Reading an antibody interface on a Taibaiella disulfide reductase

A tryptophan, with its broad indole ring, sat on a loop at the site we examined, near charged loop residues and a stretch of helix. The target was a TlpA family protein disulfide reductase from Taibaiella, possibly a single domain of it, and the binder was an antibody Fv. Nothing here was measured: the structures were computed, and each outcome was a prediction drawn from them.

The target sequence: MSKESVAVFFINLMLNLKKFSEFRTFADIWQDFWTLFYSVNITDMKRILALATGLFLTVMAHAQTAELPETTIKDVNNGKKVAFNQTFEKGKVTVVSFWATWCVPCKKEIKNIREKLTDWKKEADFNYMTVSIDESRAEGLVRSYAKSQGWDFPYYIDANSDLKRSLNFQNVPFTIIVDKTGKVVFMHTGYEEGGEEEVFAKVKELSAK

The starting binder: VH: EVQLVESGGGLVQPGGSLRLSCAASEFISSDSGMSWVRQAPGKGLEWVSVIYYDGRTFYADSVKGRFTISRDNSKNTLYLQMNSLRAEDTGVYYCARDISFAILYWGQGTLVTVSS VL: DIQMTQSPSSLSASVGDRVTITCQASQDDIYFLNWYQQKPGKAPKLLIFDADVRLTGVPSRFSASGSGTDFTFTISSLQPEDIATYYCHQSDENSSTFGQGTRLEIK

A model of the two together, with the target as the first chain:
């Protein structure tokens, strides 16, 4: 690979890593790739590779880990307020499903997860909980829904949207995985049939460590 | 608990106008709506209109063009302006709070009688 | 423009009987289906939302099921205090429709 080709590749990689979360077209990436490769000698290629690798690893680390917010939520079953970061059990992976009473795909996801929980817990030691983003006046509907579904896992409400803002998500369904140390290591928006299996595959990976 | 109190019902002649009010103990700023539902004497429930927090309004065909739903968030008050009233508009008018596309809270109702 | 056809319009049953009320939608895209009880002279009261979810405090003898166009409301063992008119209700963003109601009496 010529020095021009490597330089264009690594500069473009750096620029596209910065813009990965903001969506870029393939054409933009291809153009930047060529630009990077024209301007670097072989010694600079090694330095650029090291910087690009370091930047990539830093971006991946920030994208995949975040501290749990201290945001107050409410336990729907007993009415008590609790800090979100105090709802997890250290030493266990925790899956959190964010939902609402008006969210049809949320309800399908949670139902499919609940149907598999007994078997899944035989394969990995983890906790599951839900947090509703419904407004405070819907708390009774959230409670009624949870009871009608036989939820035997913890369920909370983020009635003032403080947790939604702290986790910076816009739409439900929204799923996070918290690792054994209490750090958010996975975030996913949306649900398609069978998508809960990919969440559990990640849980098994994290629980084995 | 949300409390809803309707007022402004009464006797009016056909072709007349009437403005209903509904005072709410709390108004909210999210995915819910406020509705009017009516019931003619001895008859079933009939949805009349809804207004959502973002200001969108929808009407039953039987009242479209004659009734206007509105609200004043600063006063926690819902309104129904009823124009060109007809005898078939006679009934009890309920103020309602829509949560998750169900009516969880109902007012006591206010009677509107349209007759000559 | 969705119509809800509720059956029967009225019904008389004895204490302890199983009572079944049906509601049929004119279209098969009903996502939010609710059931209300209205006692004489009172405002309606939500019993069941989202087709089959009973609110807390509603007795367990009340249940509902259904999907698509066909929905069923059941009182498993009729009690004297269940004398009321029952309504199904569909709702989406643009419209809301009640069934005609079922007046329930004790024989």
């Amino acid at each position: 690979m010529s020095k021009e080709s490597v330089a264009v590749f690594f500069i473009n990689l750096m620029l596209n890593l910065k813009k990965f979360s903001e969506f870029r077209t393939f054409a933009d990436i291809w153009q930047d790739f060529w630009t990077l490769f024209y301007s670097v000698n072989i010694t600079d290629m090694k330095r650029i590779l090291a910087l690009a690798t370091g930047l990539f690893l830093t971006v991946m680390a920030h994208a995949q880990t975040a501290e749990l917010p201290e945001t107050t939520i409410k336990d729907v079953n007993n009415g008590k307020k609790v800090a979100f970061n105090q709802t997890f059990e250290k030493g266990k992976v925790t899956v959190v499903s964010f939902w609402a009473t008006w969210c049809v795909p949320c309800k399908k996801e949670i139902k499919n997860i609940r149907e598999k929980l007994t078997d899944w817990k035989k394969e990995a030691d983890f906790n599951y909980m839900t947090v509703s983003i419904d407004e405070s006046r819907a708390e009774g509907l959230v409670r009624s829904y949870a009871k009608s579904q036989g939820w035997d896992f913890p369920y909370y409400i983020d009635a003032n949207s403080d947790l939604k803002r702290s986790l910076n998500f816009q739409n439900v369904p929204f799923t996070i995985i918290v690792d054994k140390t209490g750090k958010v290591v996975f975030m996913h928006t949306g649900y398609e049939e069978g998508g809960e299996e990919e969440v559990f595959a990640k849980v098994k990976e994290l629980s084995a460590k | 608990e949300v409390q809803l109190v309707e007022s402004g019902g009464g006797l009016v002649q056909p072709g007349g106008s009437l403005r209903l009010s509904c005072a709410a103990s709390e108004f909210i700023s999210s995915d819910s709506g406020m509705s009017w539902v009516r019931q003619a004497p001895g008859k079933g429930l009939e949805w009349v209109s809804v207004i959502y927090y973002d200001g969108r309004t929808f009407y039953a065909d039987s009242v479209k063009g004659r009734f206007t739903i509105s609200r004043d968030n600063s006063k926690n008050t819902l309104y129904l302006q009823m124009n060109s009233l007809r005898a078939e508009d006679t009934g009890v008018y309920y103020c309602a709070r829509d949560i998750s596309f169900a009516i969880l809270y109902w007012g006591q109702g206010t009677l509107v009688t349209v007759s000559s | 423009d969705i119509q809800m056809t509720q059956s029967p319009s009225s019904l008389s049953a004895s204490v302890g009987d199983r009572v079944t009320i049906t509601c049929q939608a004119s279209q098969d895209d009903i996502y939010f289906l609710n059931w209300y009880q209205q006692k004489p002279g009172k405002a309606p009261k939500l019993l069941i939302f989202d087709a089959d979810v009973r609110l807390t405090g509603v007795p367990s003898r009340f249940s509902a099921s259904g999907s698509g166009t066909d929905f069923t409301f059941t009182i498993s063992s009729l009690q004297p205090e269940d004398i009321a008119t029952y309504y199904c209700h569909q709702s989406d963003e643009n419209s809301s429709t009640f069934g005609q109601g079922t007046r329930l009496e004790i024989k």

Positions were numbered sequentially along each chain, without an antibody numbering scheme. Each variant was built on the best design so far, the parent sequence.

1. We began with F to R at light-chain position 32, in CDR-L1, where the phenylalanine lay against the target's W102. With this change in the binder, predicted binding weakened greatly, and the variant was dropped. No reliable complex emerged. Arginine probably made a poor substitute for a flat, nonpolar ring, and it may have brought positive charge near the target's K107.

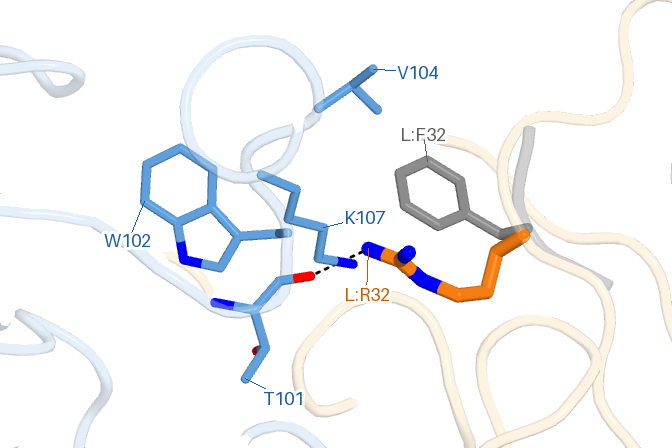
F to R at light-chain position 32, near target W102, V104 and K107, with the old side chain gray, the new one orange and target residues blue. Throughout, dashed lines are the polar contacts of just the one model drawn; the text follows the consensus of the predictions, so the two can differ.

2. Next came E to Q at heavy-chain position 26 and R to A at light-chain position 54. The old residues only grazed the target's R137 and S144, respectively. When these entered the parent sequence, computed binding held steady, and neither was kept. Heavy-chain Q26 rested on R137 and hydrogen-bonded to it, while light-chain A54 remained marginal. The added contacts brought no evident net benefit.

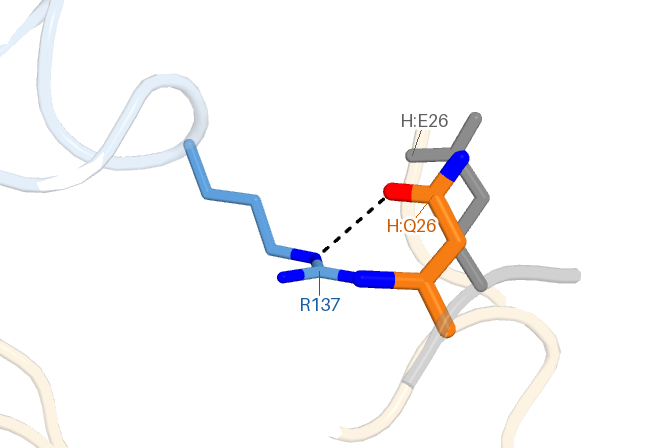
E to Q at heavy-chain position 26, beside target R137.

3. This variant combined F to Y at light-chain position 49 with T to I at light-chain position 56. The phenylalanine sat against target L141, and the threonine hydrogen-bonded to target S144 through both backbone and side chain. Where these changes were made, modelled affinity slipped, so the parent sequence stayed. Y49 added a hydrogen bond to the L141 backbone. I56 leaned on target R143 and S144 but kept only the backbone bond. Losing the threonine hydroxyl may have hurt, though neither change was tested alone.

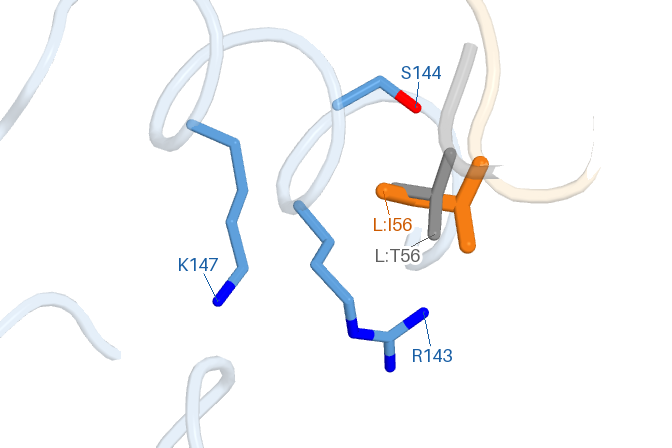
T to I at light-chain position 56, with target R143, S144 and K147.

4. We then saw S to N at heavy-chain position 100, in CDR-H3, with F to L at light-chain position 49. The serine hydrogen-bonded to target T101, and the phenylalanine covered target L141. Expected binding afterward was far worse than that of the parent sequence, and both were discarded. The complex could not be placed with confidence. The amide may have been too bulky for the serine's spot, or leucine too small to replace the ring.

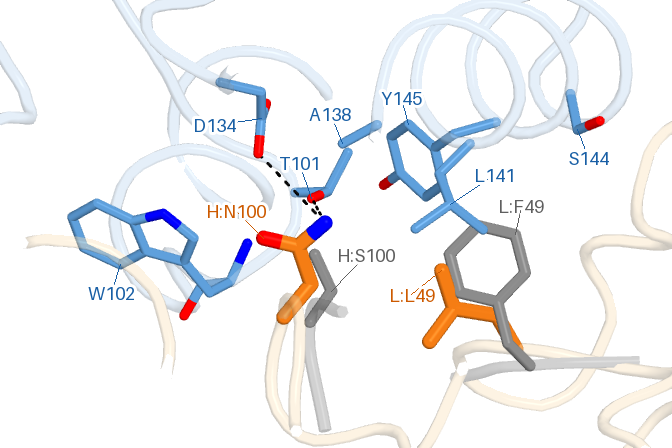
S to N at heavy-chain position 100 and F to L at light-chain position 49, among target residues including T101, W102 and L141.

5. Here the changes were F to Y at heavy-chain position 27, which only brushed target R137, and V to I at light-chain position 53, which nestled against S144, Y145 and S148 on the target helix. With these introduced, binding was predicted to weaken sharply, and we moved on without them. There was no dependable structure to inspect. Valine's snug site may have lacked room for another carbon, but the tyrosine could equally have been responsible.

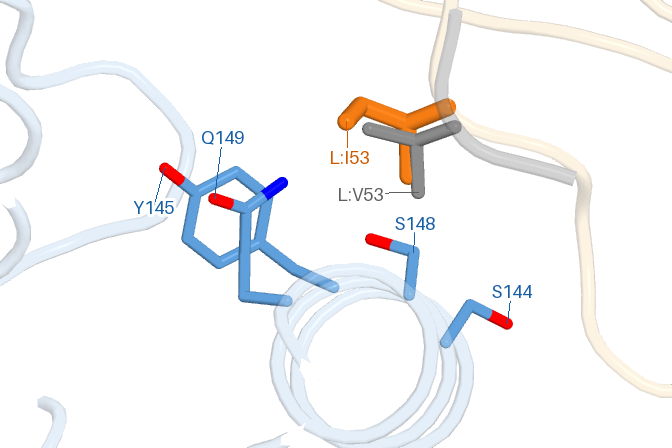
V to I at light-chain position 53, facing target S144, Y145, S148 and Q149.

6. Two neighbors in CDR-H1 changed together: S to R at heavy-chain position 29 and S to E at heavy-chain position 30. The first serine had no stable contact, and the second just skimmed target E135. When the pair went in, predicted binding improved, and this became the parent sequence. R29 lay along E135 and hydrogen-bonded to the backbone of target A159, while E30 had no lasting contact. Arginine's reach plausibly helped, although the two changes were not separated.

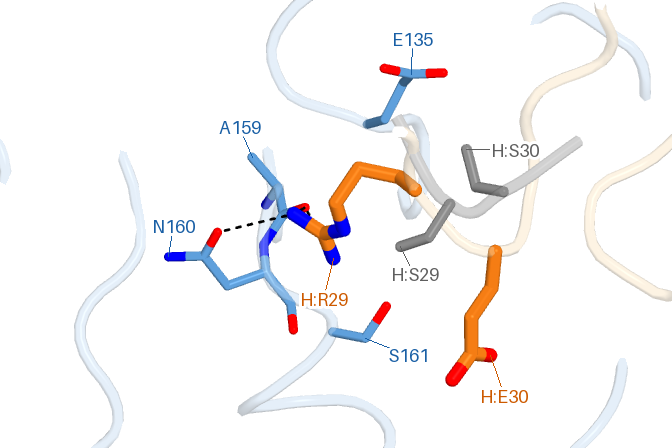
S to R at heavy-chain position 29 and S to E at heavy-chain position 30, near target E135, A159, N160 and S161.

7. Next door, we tried D to G at heavy-chain position 31. The aspartate now hydrogen-bonded to the backbone of target E135, but also sat close to that residue's negative charge. Where this change was made, computed affinity climbed, and the glycine was carried forward. It scarcely reached target W102, but heavy-chain E30 settled against that ring. Relief of charge repulsion, perhaps with more freedom for the loop, apparently outweighed the lost hydrogen bond.

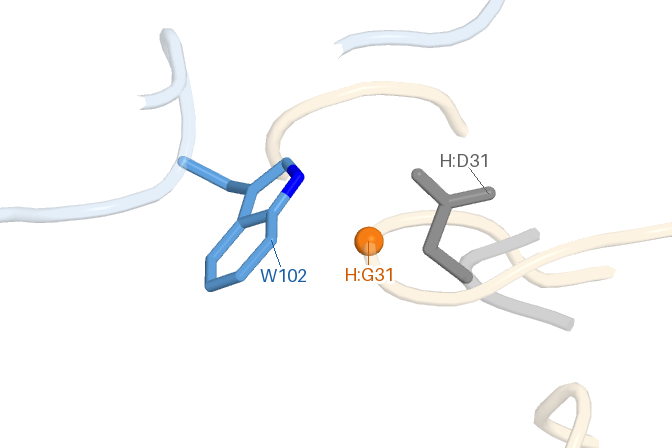
D to G at heavy-chain position 31, near target W102, with the old binder laid onto the new pose.

8. This variant paired E to Y at heavy-chain position 26 with F to Y at light-chain position 49. The glutamate, though near target E135, now formed a salt bridge with target R137, and the phenylalanine still met L141. Modelled binding was worse than that of the parent sequence, which we retained. Heavy-chain Y26 touched R137 without the salt bridge, and light-chain Y49 again bonded to the L141 backbone. The lost charge pair may have mattered, but Y49 had now appeared in two weaker variants and was also suspect.

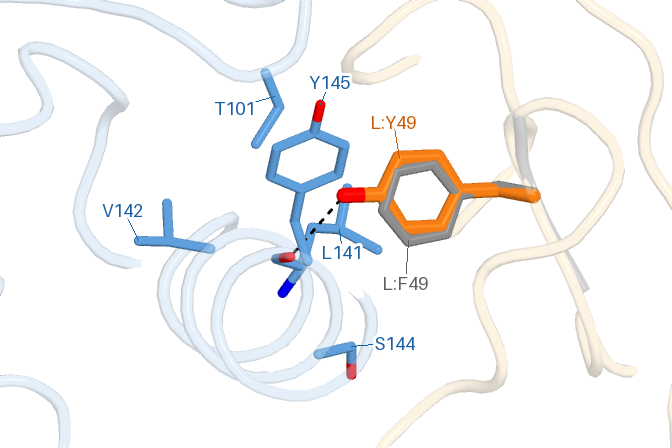
F to Y at light-chain position 49, with target T101, L141, V142, S144 and Y145.

9. We returned to CDR-H1 for G to L at heavy-chain position 31, where glycine had only fleeting contact with target W102. With leucine introduced, predicted binding weakened, so glycine stayed. L31 did press on W102, but heavy-chain E30 and S100 lost their packing against that ring, and S100 no longer nestled against target T101. The larger side chain seemed to displace more useful neighbors.

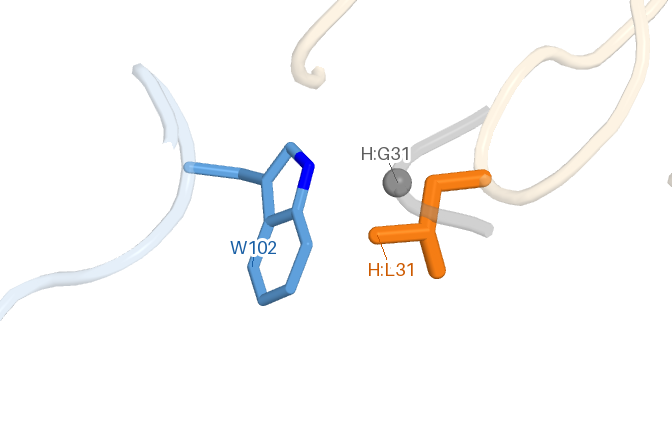
G to L at heavy-chain position 31, beside target W102.

10. Then came R to T at heavy-chain position 29 and I to T at heavy-chain position 99. The arginine lay on target E135 and hydrogen-bonded to S161 and the A159 backbone, while the isoleucine touched target R137, A138 and L141. When both entered the parent sequence, expected binding declined steeply, and neither was adopted. No trustworthy arrangement was found. Threonine probably lacked the reach at one position and the nonpolar bulk at the other, and either loss might have sufficed.

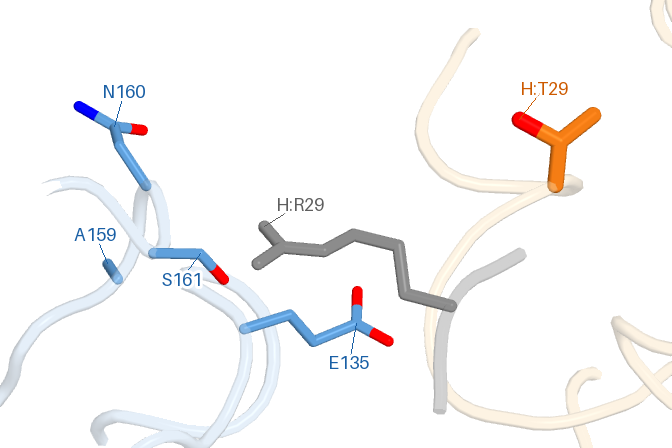
R to T at heavy-chain position 29, near target E135, A159 and S161, with the variant laid onto the earlier design's pose.

11. This variant carried I to T at heavy-chain position 28, which had no persistent contact, and I to L at heavy-chain position 99, which met target R137, A138 and L141. Where these were made, modelled affinity rose, giving us a new parent sequence. T28 stayed off the target, and L99 traded L141 for E135. Heavy-chain S25 and the E26 backbone gained hydrogen bonds to R137, although salt bridges from heavy-chain E26 and R97 and a hydrogen bond from heavy-chain S32 were lost. Leucine's branching may have fitted better, or T28 may have reshaped CDR-H1.

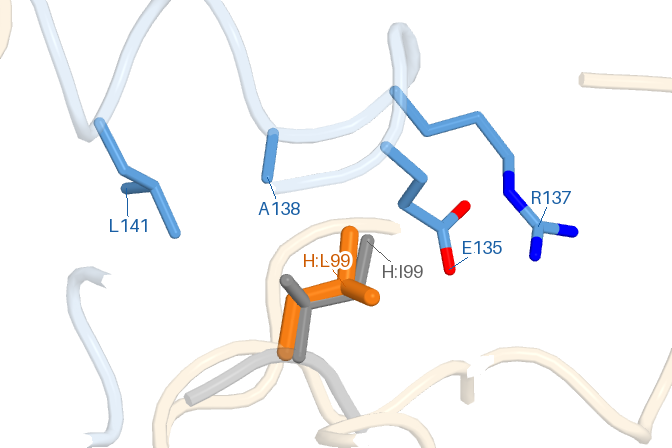
I to L at heavy-chain position 99, with target E135, R137, A138 and L141.

12. We next saw R to G at heavy-chain position 29 and Y to R at heavy-chain position 105. The arginine engaged target E135, A159 and S161, and the tyrosine lay against target R137 and bonded to its backbone. Predicted binding was far below that of the parent sequence, and the pair was set aside. The binder's placement became uncertain. Glycine could not supply the arginine's side-chain contacts, and R105 may have repelled R137, so either change was a plausible cause.

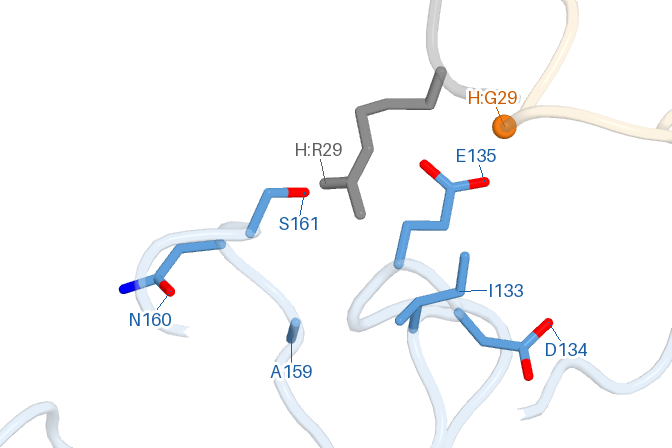
R to G at heavy-chain position 29, near target E135, A159, N160 and S161.

13. Over in CDR-L2 came A to T at light-chain position 51, where alanine had no regular contact with the target. With this introduced, computed binding stayed about the same, and alanine remained. Threonine made no steady contact either, which likely explained the indifference.

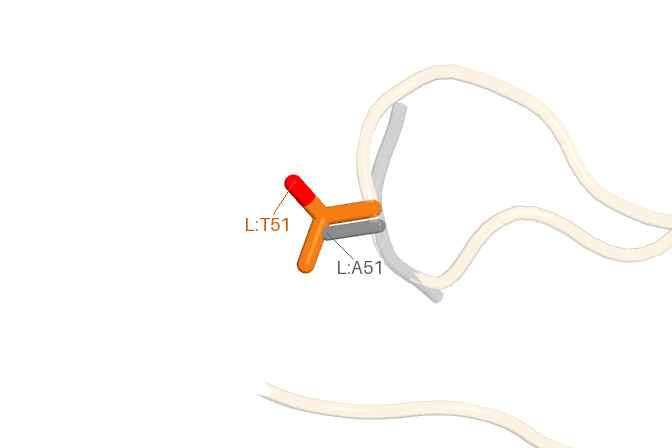
A to T at light-chain position 51, with no target residue close enough to be drawn.

14. In CDR-L1 we tried Y to E at light-chain position 31, another residue without a consistent target contact. When it entered the parent sequence, predicted binding was essentially unmoved, and the change was not kept. The glutamate found no partner. Elsewhere, heavy-chain S32 bonded to target E135 and light-chain F49 touched target S144, to no apparent advantage.

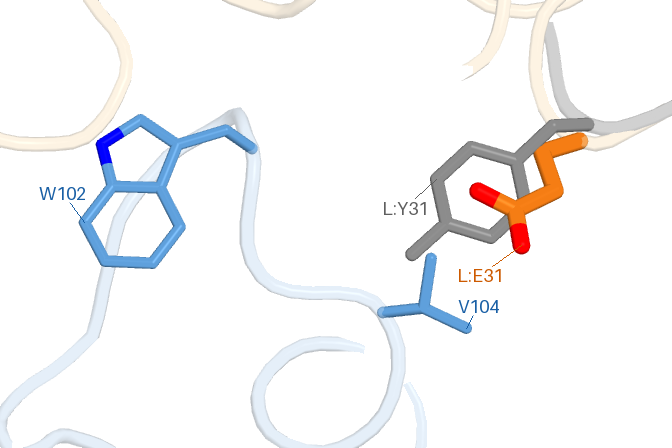
Y to E at light-chain position 31, near target W102 and V104.

15. In CDR-L3 came S to Y at light-chain position 95, where serine likewise had no sustained contact. Where this was made, expected affinity fell steeply, and serine stayed. No credible complex was obtained, and target contacts did not explain why. The large ring may have disturbed the loop or the pairing of the two chains.

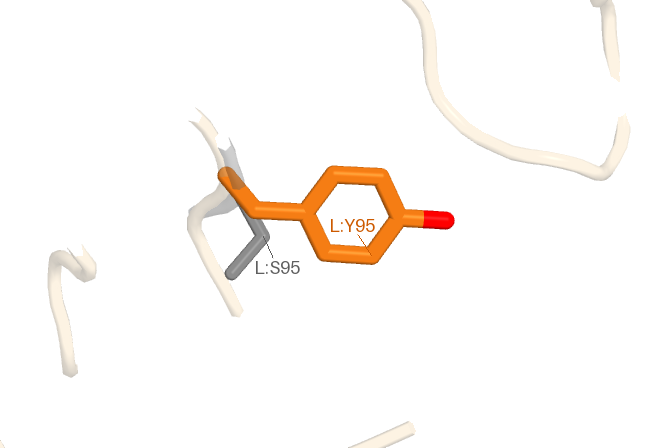
S to Y at light-chain position 95, laid onto the earlier design's pose, with no target residue close enough to be drawn.

16. This variant joined Y to E at light-chain position 31 with S to Y at light-chain position 95, neither of which had held on to the target. Modelled binding was far worse than that of the parent sequence, and the pair was rejected. Again the complex was unresolved. Since E31 alone was neutral and Y95 alone was damaging, the tyrosine was the likely cause.

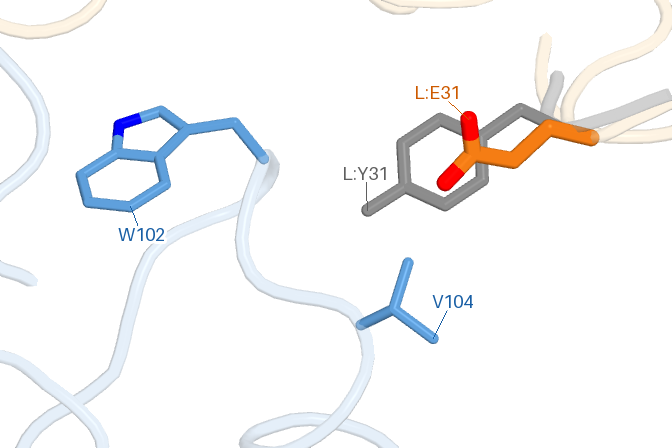
Y to E at light-chain position 31, near target W102 and V104, with the variant laid onto the earlier design's pose.

The best design overall was variant 11, confidently modelled and predicted to bind far better than the start. It carried heavy-chain T28, R29, E30, G31 and L99, with the light chain unchanged.

Its sequence: VH: EVQLVESGGGLVQPGGSLRLSCAASEFTREGSGMSWVRQAPGKGLEWVSVIYYDGRTFYADSVKGRFTISRDNSKNTLYLQMNSLRAEDTGVYYCARDLSFAILYWGQGTLVTVSS VL: DIQMTQSPSSLSASVGDRVTITCQASQDDIYFLNWYQQKPGKAPKLLIFDADVRLTGVPSRFSASGSGTDFTFTISSLQPEDIATYYCHQSDENSSTFGQGTRLEIK

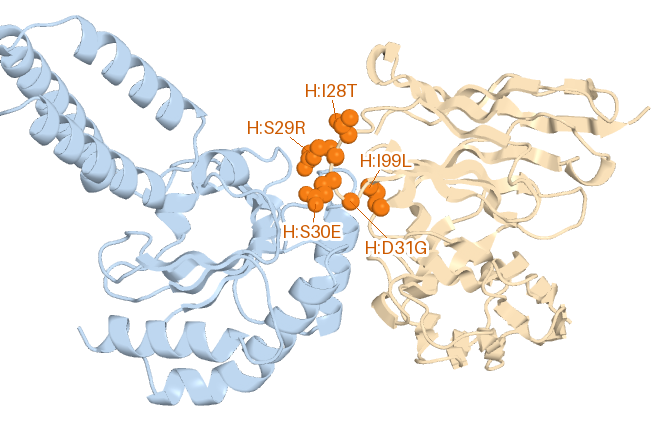
The final complex, with the target pale blue, the binder pale orange and side chains that differ from the start as orange spheres.

So what did this target want? On the heavy chain, the predictions favored a long hydrogen-bond donor at position 29, reaching past target E135 to A159 and S161, and glycine at 31, which seemed to leave E30 room to meet target W102. E30 also ended up paired with target K164. In CDR-H3 they favored nonpolar L99 against target A138, small polar S100 at T101, F101 on W102 and L104 on L141. Target R137 was held by heavy-chain Y105, S25, the E26 backbone and a salt bridge from E1.

On the light chain, the predictions favored the original set: aromatic F32, finally resting on target V104, F49 on L141, acidic D50 opposite K107, compact V53 against the helix and hydroxyl-bearing T56 at S144. Several of these preferences rested only on contacts or paired changes. The clearest things to avoid were aspartate or leucine at heavy-chain position 31, arginine at light-chain position 32 and tyrosine at light-chain position 95.